# Recognizing a Mixed Acidic and Nonpolar Surface on Ps3

A surface that mixes carboxylates with nonpolar side chains poses a chemical problem: a partner must cover the hydrocarbon while paying for any water it strips from the charges. The target here, the putative prophage protein Ps3 from Oscillatoriales, presents such a surface, mostly on helices. A 77-residue minibinder meets it with two helices and its amino terminus.

Target sequence: MKSALDVARYFLCRVDREAGDTISGLKLQKLVYYAQAWSLVFRSQPLFDRDIEAWVSGPIVRDVWDQYKAYKYSDIPAPDNFEEEFDEDEIEVLEEVWNAYGELSAKHLAELTQSETPWLNARQGLEPAETSTKIISREDMKSCYAPLVEA

Starting binder: MRLMRRFVIEIRKIFITVKDTEERRILIRGVQQFVKDNPKATLEEVEDKALSLAKALGKPEQIEQVKALYEEYKKLQ

Co-folded model of the target and the binder:
């Protein structure tokens, strides 16, 4: 079982910085969210064993937020070294997420997650700007994306 | 099966460009619900649902984008 920070660092290393690409904490969080969601569907198991919270800005993994919050909206640099080895099936999920979502802006990724049932269900009964740390259901994440893989 | 997954994701990326929050949610959740209710739907059936939703909300730009996407994905079947 990998950590949520391992997954975050994978994406930080994946950014094409030689091309001038950057990544904010908001975008990083959504990619980590999608990595977990698609792992639950594609592999029938999580990539990391941490809850995902339904913040106003979309899904947030607390460990990732704690690690990178000092950057605020600025680019998060690639880590100096990153030695975590993902299994082949884990890499397949991470790359599928990157290829599907990595080109979207942080704003569009946030809006996409805010338009899908896992976040919306966790926010049920809340005002749009209401602060919340309610947990996004893993079952809802599976249900949202499973029809695309299974009949 | 992987083709259908990518097709639906690309439709959602088209619909996220709709600026109105409620219209955006109607479009994305409508396609999601259709696929959930019709697990054996074809690419054409999913396209037809996406077009029906976009037409109902008067989104001609997204209609053209969904049509173009379908023509691309039809070749990959």
């Amino acid at each position: 079982m990998k950590s949520a920070l391992d997954v975050a660092r994978y994406f930080l290393c994946r950014v094409d910085r030689e091309a001038g690409d950057t990544i904010s904490g908001l975008k990083l969080q959504k990619l980590v969210y999608y990595a977990q969601a698609w792992s639950l569907v594609f592999r029938s198991q999580p990539l990391f064993d941490r809850d995902i919270e339904a913040w106003v800005s979309g899904p947030i993994v607390r460990d990732v937020w704690d690690q990178y919050k000092a950057y605020k909206y600025s680019d998060i640099p690639a880590p100096d070294n990153f030695e975590e080895e993902f299994d082949e099936d884990e890499i397949e999920v991470l790359e599928e997420v990157w290829n599907a979502y990595g080109e979207l802006s942080a704003k569009h990724l946030a809006e996409l997650t805010q338009s899908e049932t896992p976040w919306l269900n966790a926010r049920q009964g809340l005002e749009p700007a209401e602060t919340s740390t309610k947990i996004i259901s893993r079952e809802d994440m599976k249900s949202c994306y499973a029809p695309l893989v299974e009949a | 099966m992987r083709l259908m997954r990518r097709f639906v994701i690309e439709i959602r990326k088209i619909f996220i460009t709709v600026k109105d929050t409620e219209e955006r949610r109607i479009l994305i959740r409508g396609v999601q619900q259709f696929v959930k209710d019709n697990p054996k739907a074809t690419l054409e059936e999913v396209e037809d649902k996406a077009l029906s939703l976009a037409k109902a909300l008067g989104k001609p730009e997204q209609i053209e984008q969904v049509k173009a996407l379908y023509e691309e994905y039809k070749k990959l079947q």

All structures and outcomes here are computed predictions, and none has been confirmed by experiment. Each trial makes one mutation in the incumbent, the best binder so far.

## Trial 1: M1E

The binder's Met1 rests against target Val149 and Glu150. Under M1E, predicted affinity moves sharply downward. No reliable bound structure emerges, but repulsion between the new carboxylate and target Glu150 is a plausible cause.

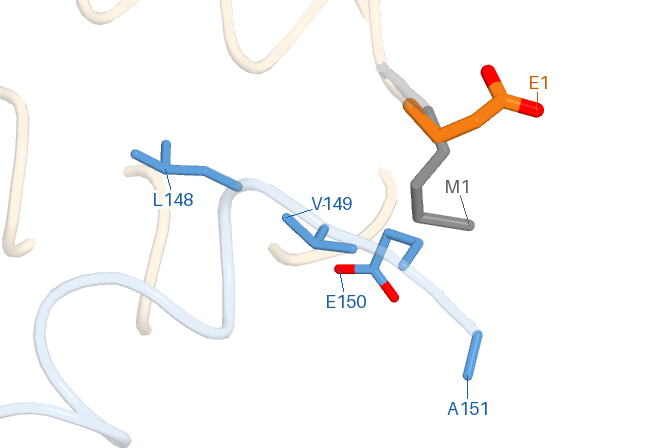
M1E near target Val149 and Glu150, with the old side chain gray, the new one orange and target residues blue. Dashes in these pictures mark polar contacts in a single prediction; the text goes by what most predictions agree on, which may be fewer bonds.

## Trial 2: R6A

Arg6, on the binder's first helix, forms a salt bridge with target Glu96. Per the model, R6A probably impairs recognition. The variant's placement is uncertain, though alanine cannot supply an ion pair that may matter in this background.

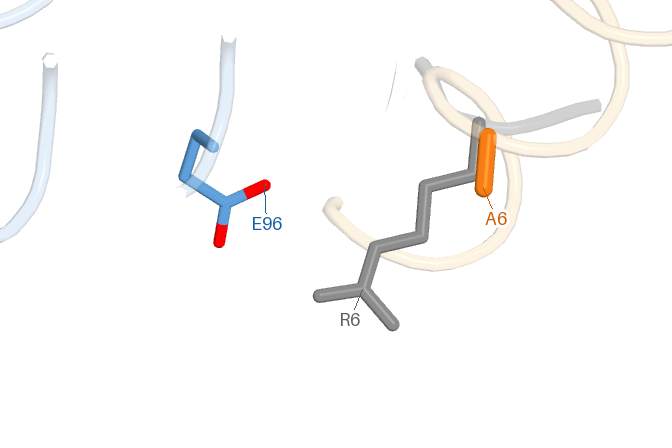
R6A beside target Glu96.

## Trial 3: Q32F

Gln32, on the binder's second helix, hydrogen-bonds to target Thr117 and touches Cys144. The binder with Q32F is predicted to underperform the incumbent by a wide margin. It finds no well-defined binding mode, perhaps because the ring adds bulk while removing a hydrogen-bonding amide.

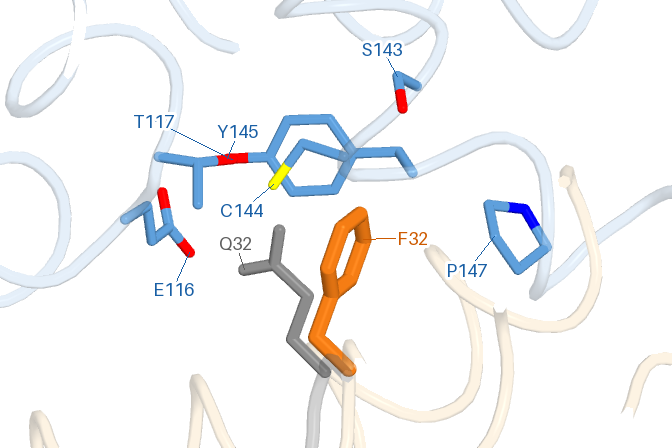
Q32F laid onto the earlier design's pose, near target Thr117 and Cys144.

## Trial 4: R5M

Arg5, on the binder's first helix, lies against target Trp38, Phe42 and Leu148 and pairs with Glu96. Given R5M, modelled binding rises greatly, and the variant becomes the incumbent.

Met5 touches all four residues, adds target Val149 and forms a main-chain hydrogen bond with the backbone of Leu148. The binder's Arg12 also gains contact with target Leu112. A flexible, uncharged side chain probably suits the largely nonpolar cluster better than a guanidinium group, which is costly to dehydrate.

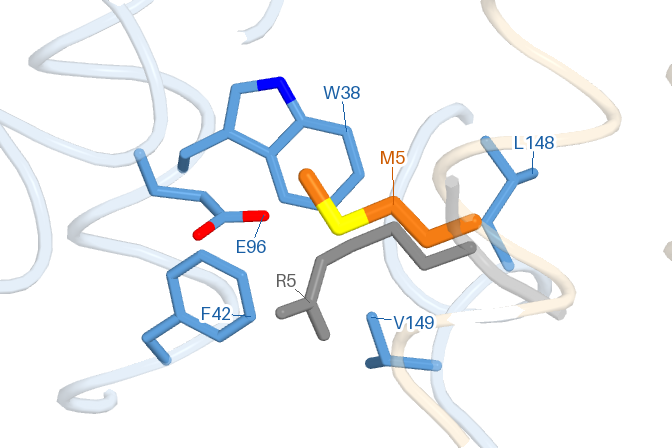
R5M among target Trp38, Phe42, Glu96, Leu148 and Val149.

## Trial 5: I28L

Ile28, on the binder's second helix, contacts target Ser115. I28L likely leaves predicted complex formation unaffected, and isoleucine stays. Leu28 adds target Leu112, and the binder's Arg6 and Arg12 gain contacts, but its Arg25 loses target Gln114, Ser115 and Leu120. These changes may cancel.

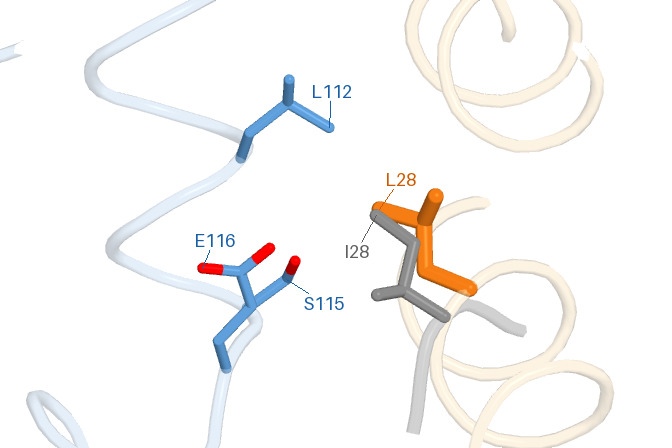
I28L near target Leu112, Ser115 and Glu116.

## Trial 6: V8S

Val8, on the binder's first helix, sits against target Leu148. Under V8S, computed affinity falls steeply. The complex cannot be modelled with confidence, but a small hydroxyl-bearing side chain is presumably poor cover for a leucine.

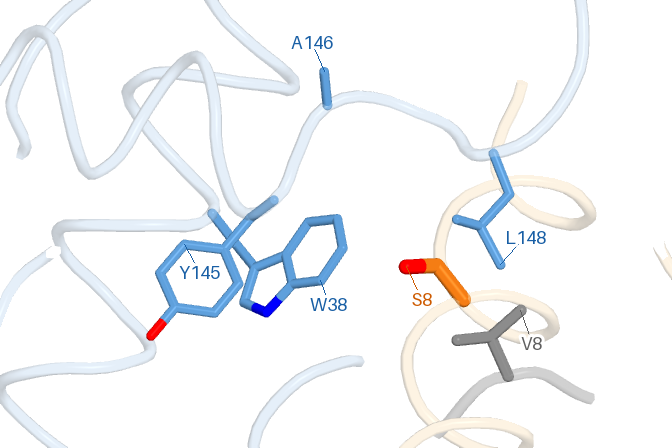
V8S near target Trp38 and Leu148.

## Trial 7: K13F

Lys13, on the binder's first helix, hydrogen-bonds to the backbone of target Ala100 and leans on Leu104. Per the model, K13F probably weakens recognition. Phe13 touches target Tyr101, Leu104 and Leu112, but the hydrogen bond disappears and the binder's Ile9 loses Ala100. The added nonpolar contact apparently fails to repay these losses.

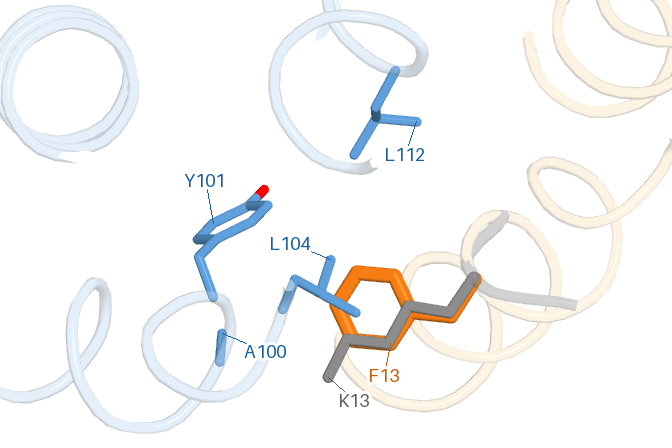
K13F among target Ala100, Tyr101, Leu104 and Leu112.

## Trial 8: R6I

In the incumbent, the binder's Arg6 only grazes target Glu96 and Asn99. The binder with R6I matches the incumbent in predicted binding and is not adopted. Ile6 has no persistent partner. Arginine may be dispensable here because it no longer forms the salt bridge, although this trial differs from R6A in both background and replacement.

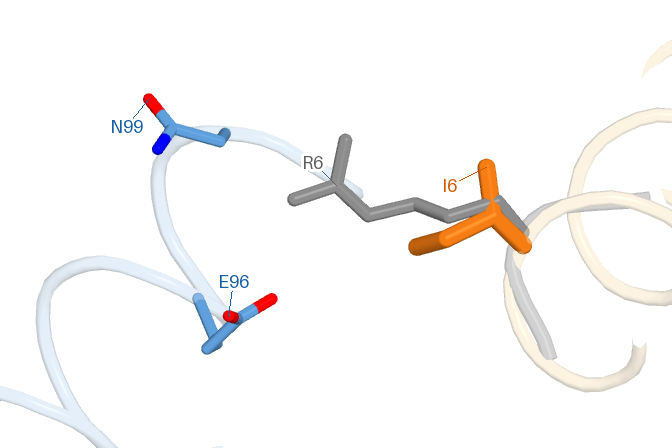
R6I beside target Glu96 and Asn99.

## Trial 9: I16W

Ile16, on the binder's first helix, nestles against target His108, Glu111 and Leu112. Given I16W, expected binding drops severely. No dependable arrangement of the complex results, and the indole may be too large for this spot.

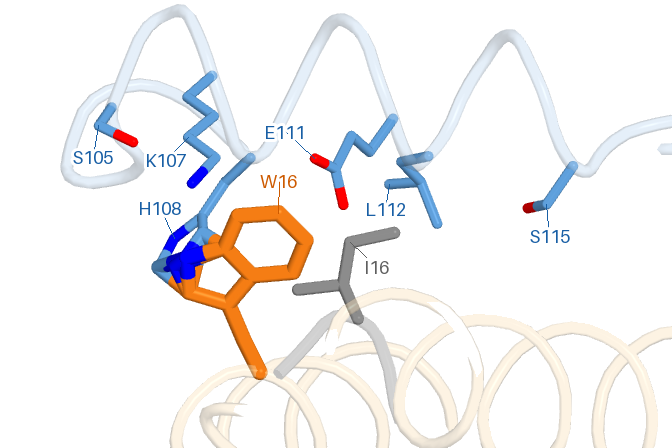
I16W near target His108, Glu111 and Leu112.

## Trial 10: R2W

Arg2, early in the binder's first helix, touches target Phe42 and forms salt bridges with Glu92 and Glu96. R2W likely disfavors complex formation in the model. Trp2 contacts target Trp38, Phe42 and Glu96 but cannot form ion pairs, which may explain the cost. The binder's Met5 and Arg25 also lose target Val149 and Leu120, respectively.

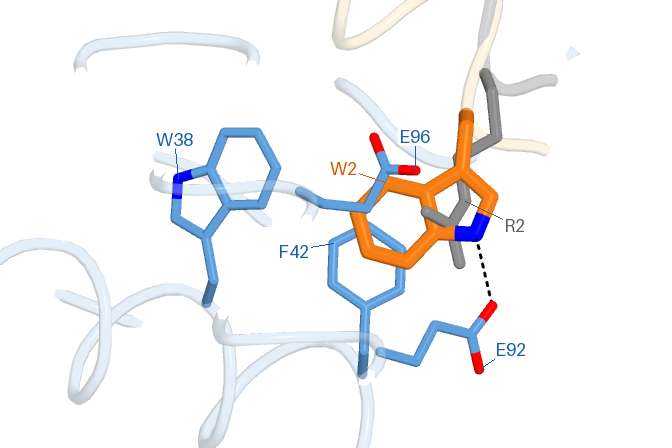
R2W among target Trp38, Phe42, Glu92 and Glu96.

## Trial 11: R2V

Valine now replaces the binder's Arg2, the partner of target Phe42, Glu92 and Glu96. Under R2V, predicted affinity moves downward. Val2 makes no lasting contact with the target. Since both a large and a small nonpolar residue fall short, arginine's charge and reach probably matter.

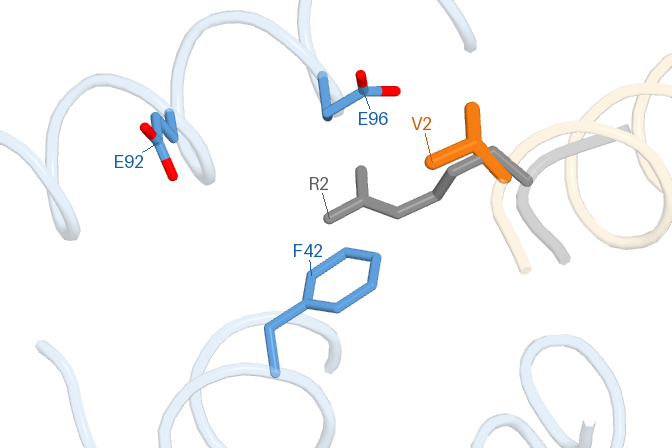
R2V near target Phe42, Glu92 and Glu96.

## Trial 12: I9V

Ile9, on the binder's first helix, covers target Ala100 and Tyr101. Per the model, I9V probably impairs recognition. Val9 keeps Tyr101 but loses Ala100, suggesting that isoleucine's extra carbon helps span the patch.

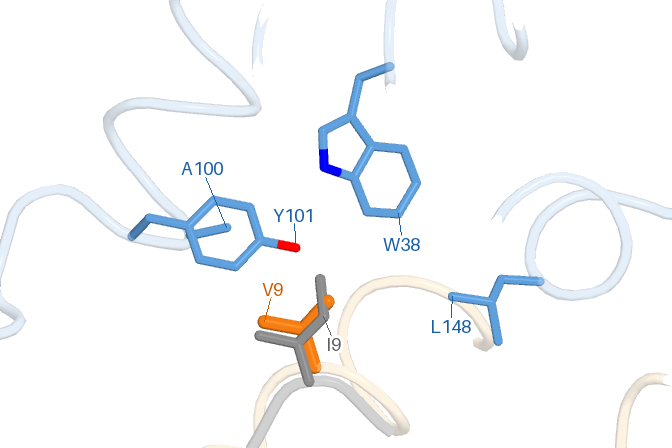
I9V beside target Ala100 and Tyr101.

## Trial 13: Q32L

The binder's Gln32 now hydrogen-bonds to target Thr117 and to the backbone of Cys144, against which it also rests. The binder with Q32L is computed to fall far short of the incumbent. Its bound geometry is unresolved. Leucine is close to glutamine in size, so lost polarity explains this result and Q32F better than bulk alone.

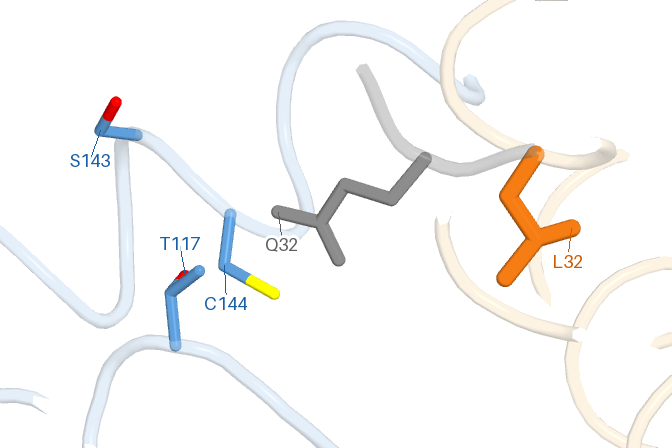
Q32L laid onto the earlier design's pose, near target Thr117, Ser143 and Cys144.

## Trial 14: I16M

Methionine replaces the binder's Ile16 against target His108, Glu111 and Leu112. Given I16M, modelled binding drops sharply.

Met16 keeps the same partners. Elsewhere, the binder's Arg24 pairs with target Glu111 and its Ile28 reaches Leu112, while its Arg25 loses target Leu120. These shifts do not explain so large a penalty. Together with I16W, the result suggests a preference for isoleucine's compact, branched shape.

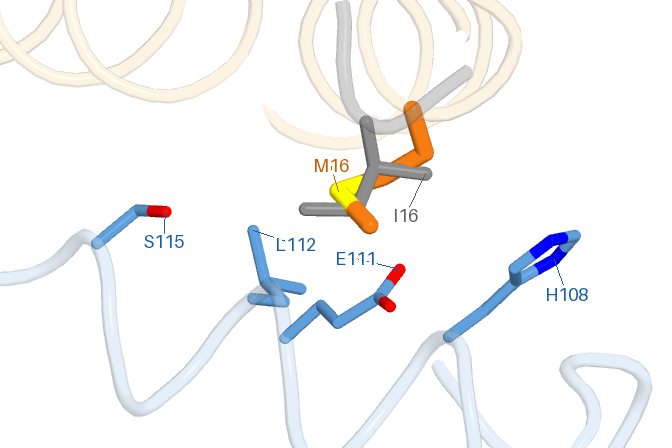
I16M near target His108, Glu111 and Leu112.

## Trial 15: R25H

Arg25, on the binder's second helix, hydrogen-bonds to the backbone of target Gln114 and lies along Ser115 and Leu120. R25H is predicted to disfavor complex formation. His25 retains only Ser115, probably for lack of reach. The binder's Arg29 also loses target Leu120, and its Met5 loses the backbone bond to target Leu148.

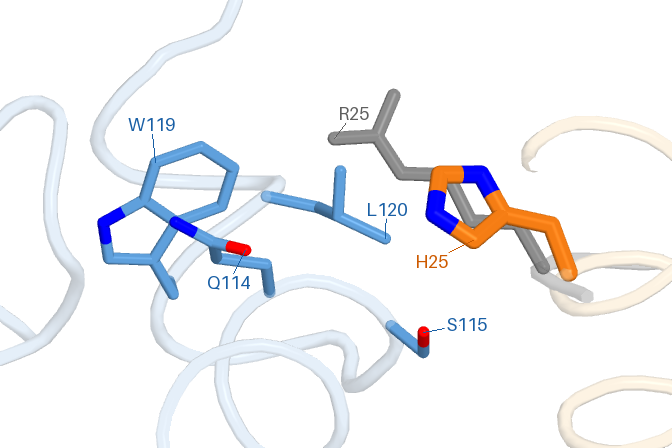
R25H near target Gln114, Ser115 and Leu120.

## Trial 16: R25Q

Glutamine next replaces the binder's Arg25 across target Gln114, Ser115 and Leu120. Under R25Q, expected affinity declines. Gln25 preserves the hydrogen bond and the Ser115 contact but misses Leu120. Both shorter replacements lose that leucine, which suggests that arginine's length is useful.

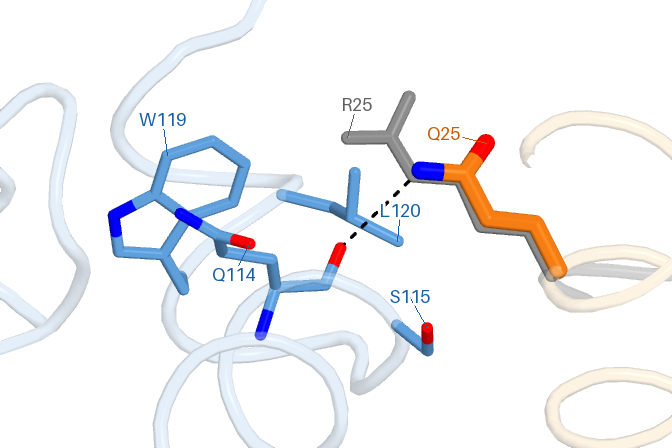
R25Q near target Gln114, Ser115 and Leu120.

## Trial 17: M1S

The incumbent's terminal Met1 only brushes target Val149. Per the model, M1S probably enhances recognition greatly, and the mutation is carried forward. The main chain of Ser1 hydrogen-bonds to the backbones of target Val149 and Ala151. A small, neutral side chain may let the two chain ends approach without the repulsion suspected for glutamate.

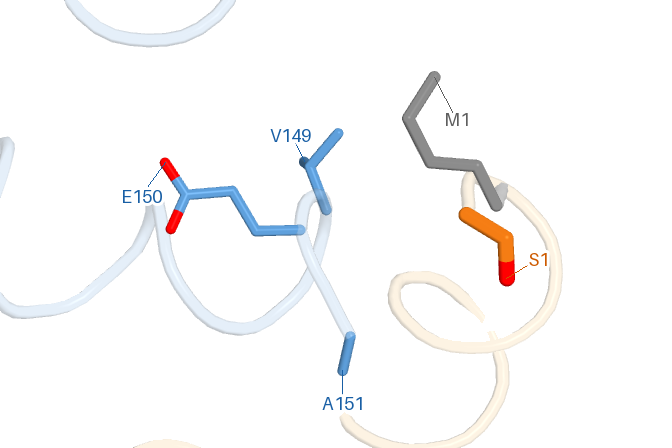
M1S beside target Val149, Glu150 and Ala151.

## Trial 18: K13N

The binder's Lys13 now forms a salt bridge with target Glu103, alongside its bond to the Ala100 backbone and its contact with Leu104. The binder with K13N is predicted to trail the incumbent badly.

Asn13 keeps Ala100 and Leu104 but lacks the salt bridge, and the binder's Gln32 no longer rests on target Cys144. With K13F, this points to a preference for a long, positively charged side chain.

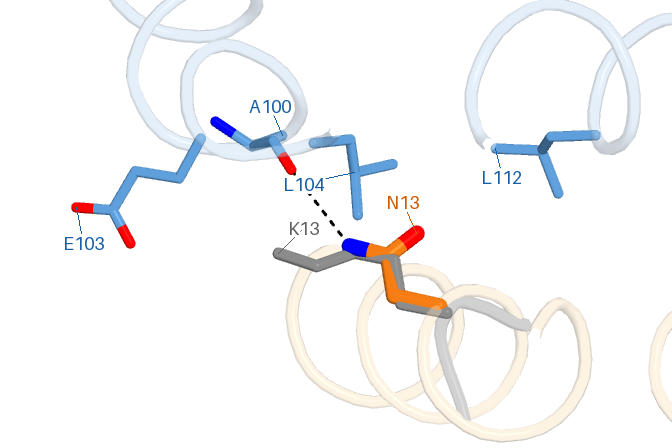
K13N near target Ala100, Glu103 and Leu104.

## Trial 19: R12D

Arg12, on the binder's first helix, touches target Leu112 and forms a salt bridge with Glu116. R12D likely favors complex formation in the model, and the variant becomes the incumbent.

Asp12 keeps Leu112 but puts a negative charge near Glu116, so its own contacts do not explain the gain. The benefit may be indirect. On the binder, Arg24 gains a salt bridge with target Glu111, Ile28 reaches target Leu112, and Gln32 gains a hydrogen bond to target Glu116 while losing contact with Cys144.

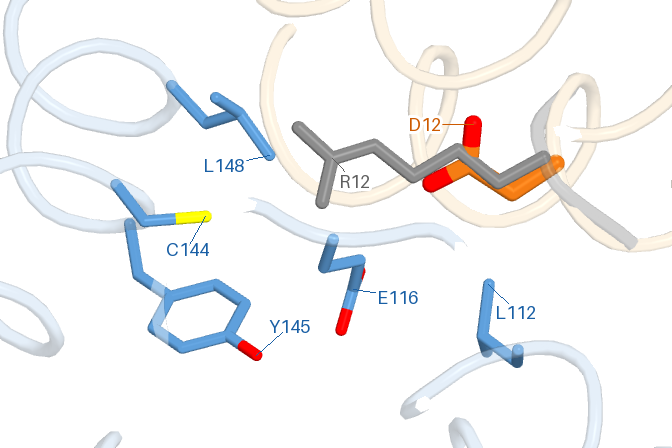
R12D near target Leu112 and Glu116.

## The design with M1S, R5M and R12D

The best design overall carries these three mutations and is predicted to bind far better than the starting binder, with a confidently modelled interface.

Final binder: SRLMMRFVIEIDKIFITVKDTEERRILIRGVQQFVKDNPKATLEEVEDKALSLAKALGKPEQIEQVKALYEEYKKLQ

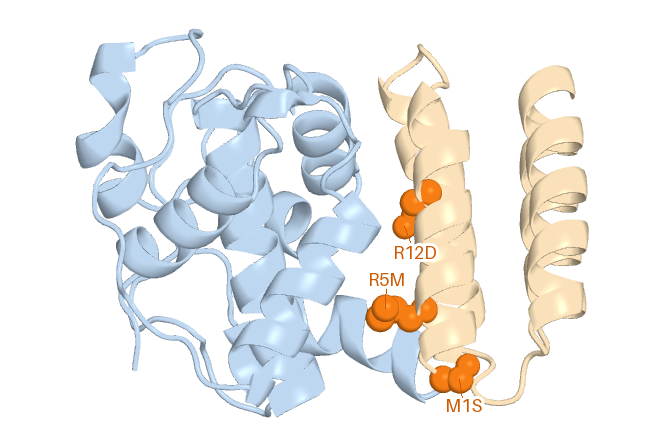
The whole final complex, with the target pale blue, the binder pale orange and the side chains changed by M1S, R5M and R12D as orange spheres.

## What this target asks of a binder

The predictions favor closely fitted nonpolar side chains along the binder's first helix: methionine at 5 against target Trp38, Phe42 and Leu148, valine at 8 against Leu148, and isoleucines at 9 and 16 against the target's Ala100 and Leu112 patches. Serine is favored at position 1, where the binder's backbone meets the end of the target chain.

Around these, the predictions favor long, basic side chains at binder positions 2, 13 and 25 and a hydrogen-bonding glutamine at 32. Aspartate is preferred to arginine at 12, so a modelled salt bridge is not always worth keeping. Leucine at 28 and, with Met5 present, isoleucine at 6 are tolerated without gain.

The predictions argue against glutamate at 1, serine at 8, a shorter side chain at 9, a larger or more flexible one at 16, and nonpolar residues at 32. They also disfavor alanine at 6 in the starting binder and every uncharged replacement tried at 2, 13 and 25, even those that add nonpolar contacts.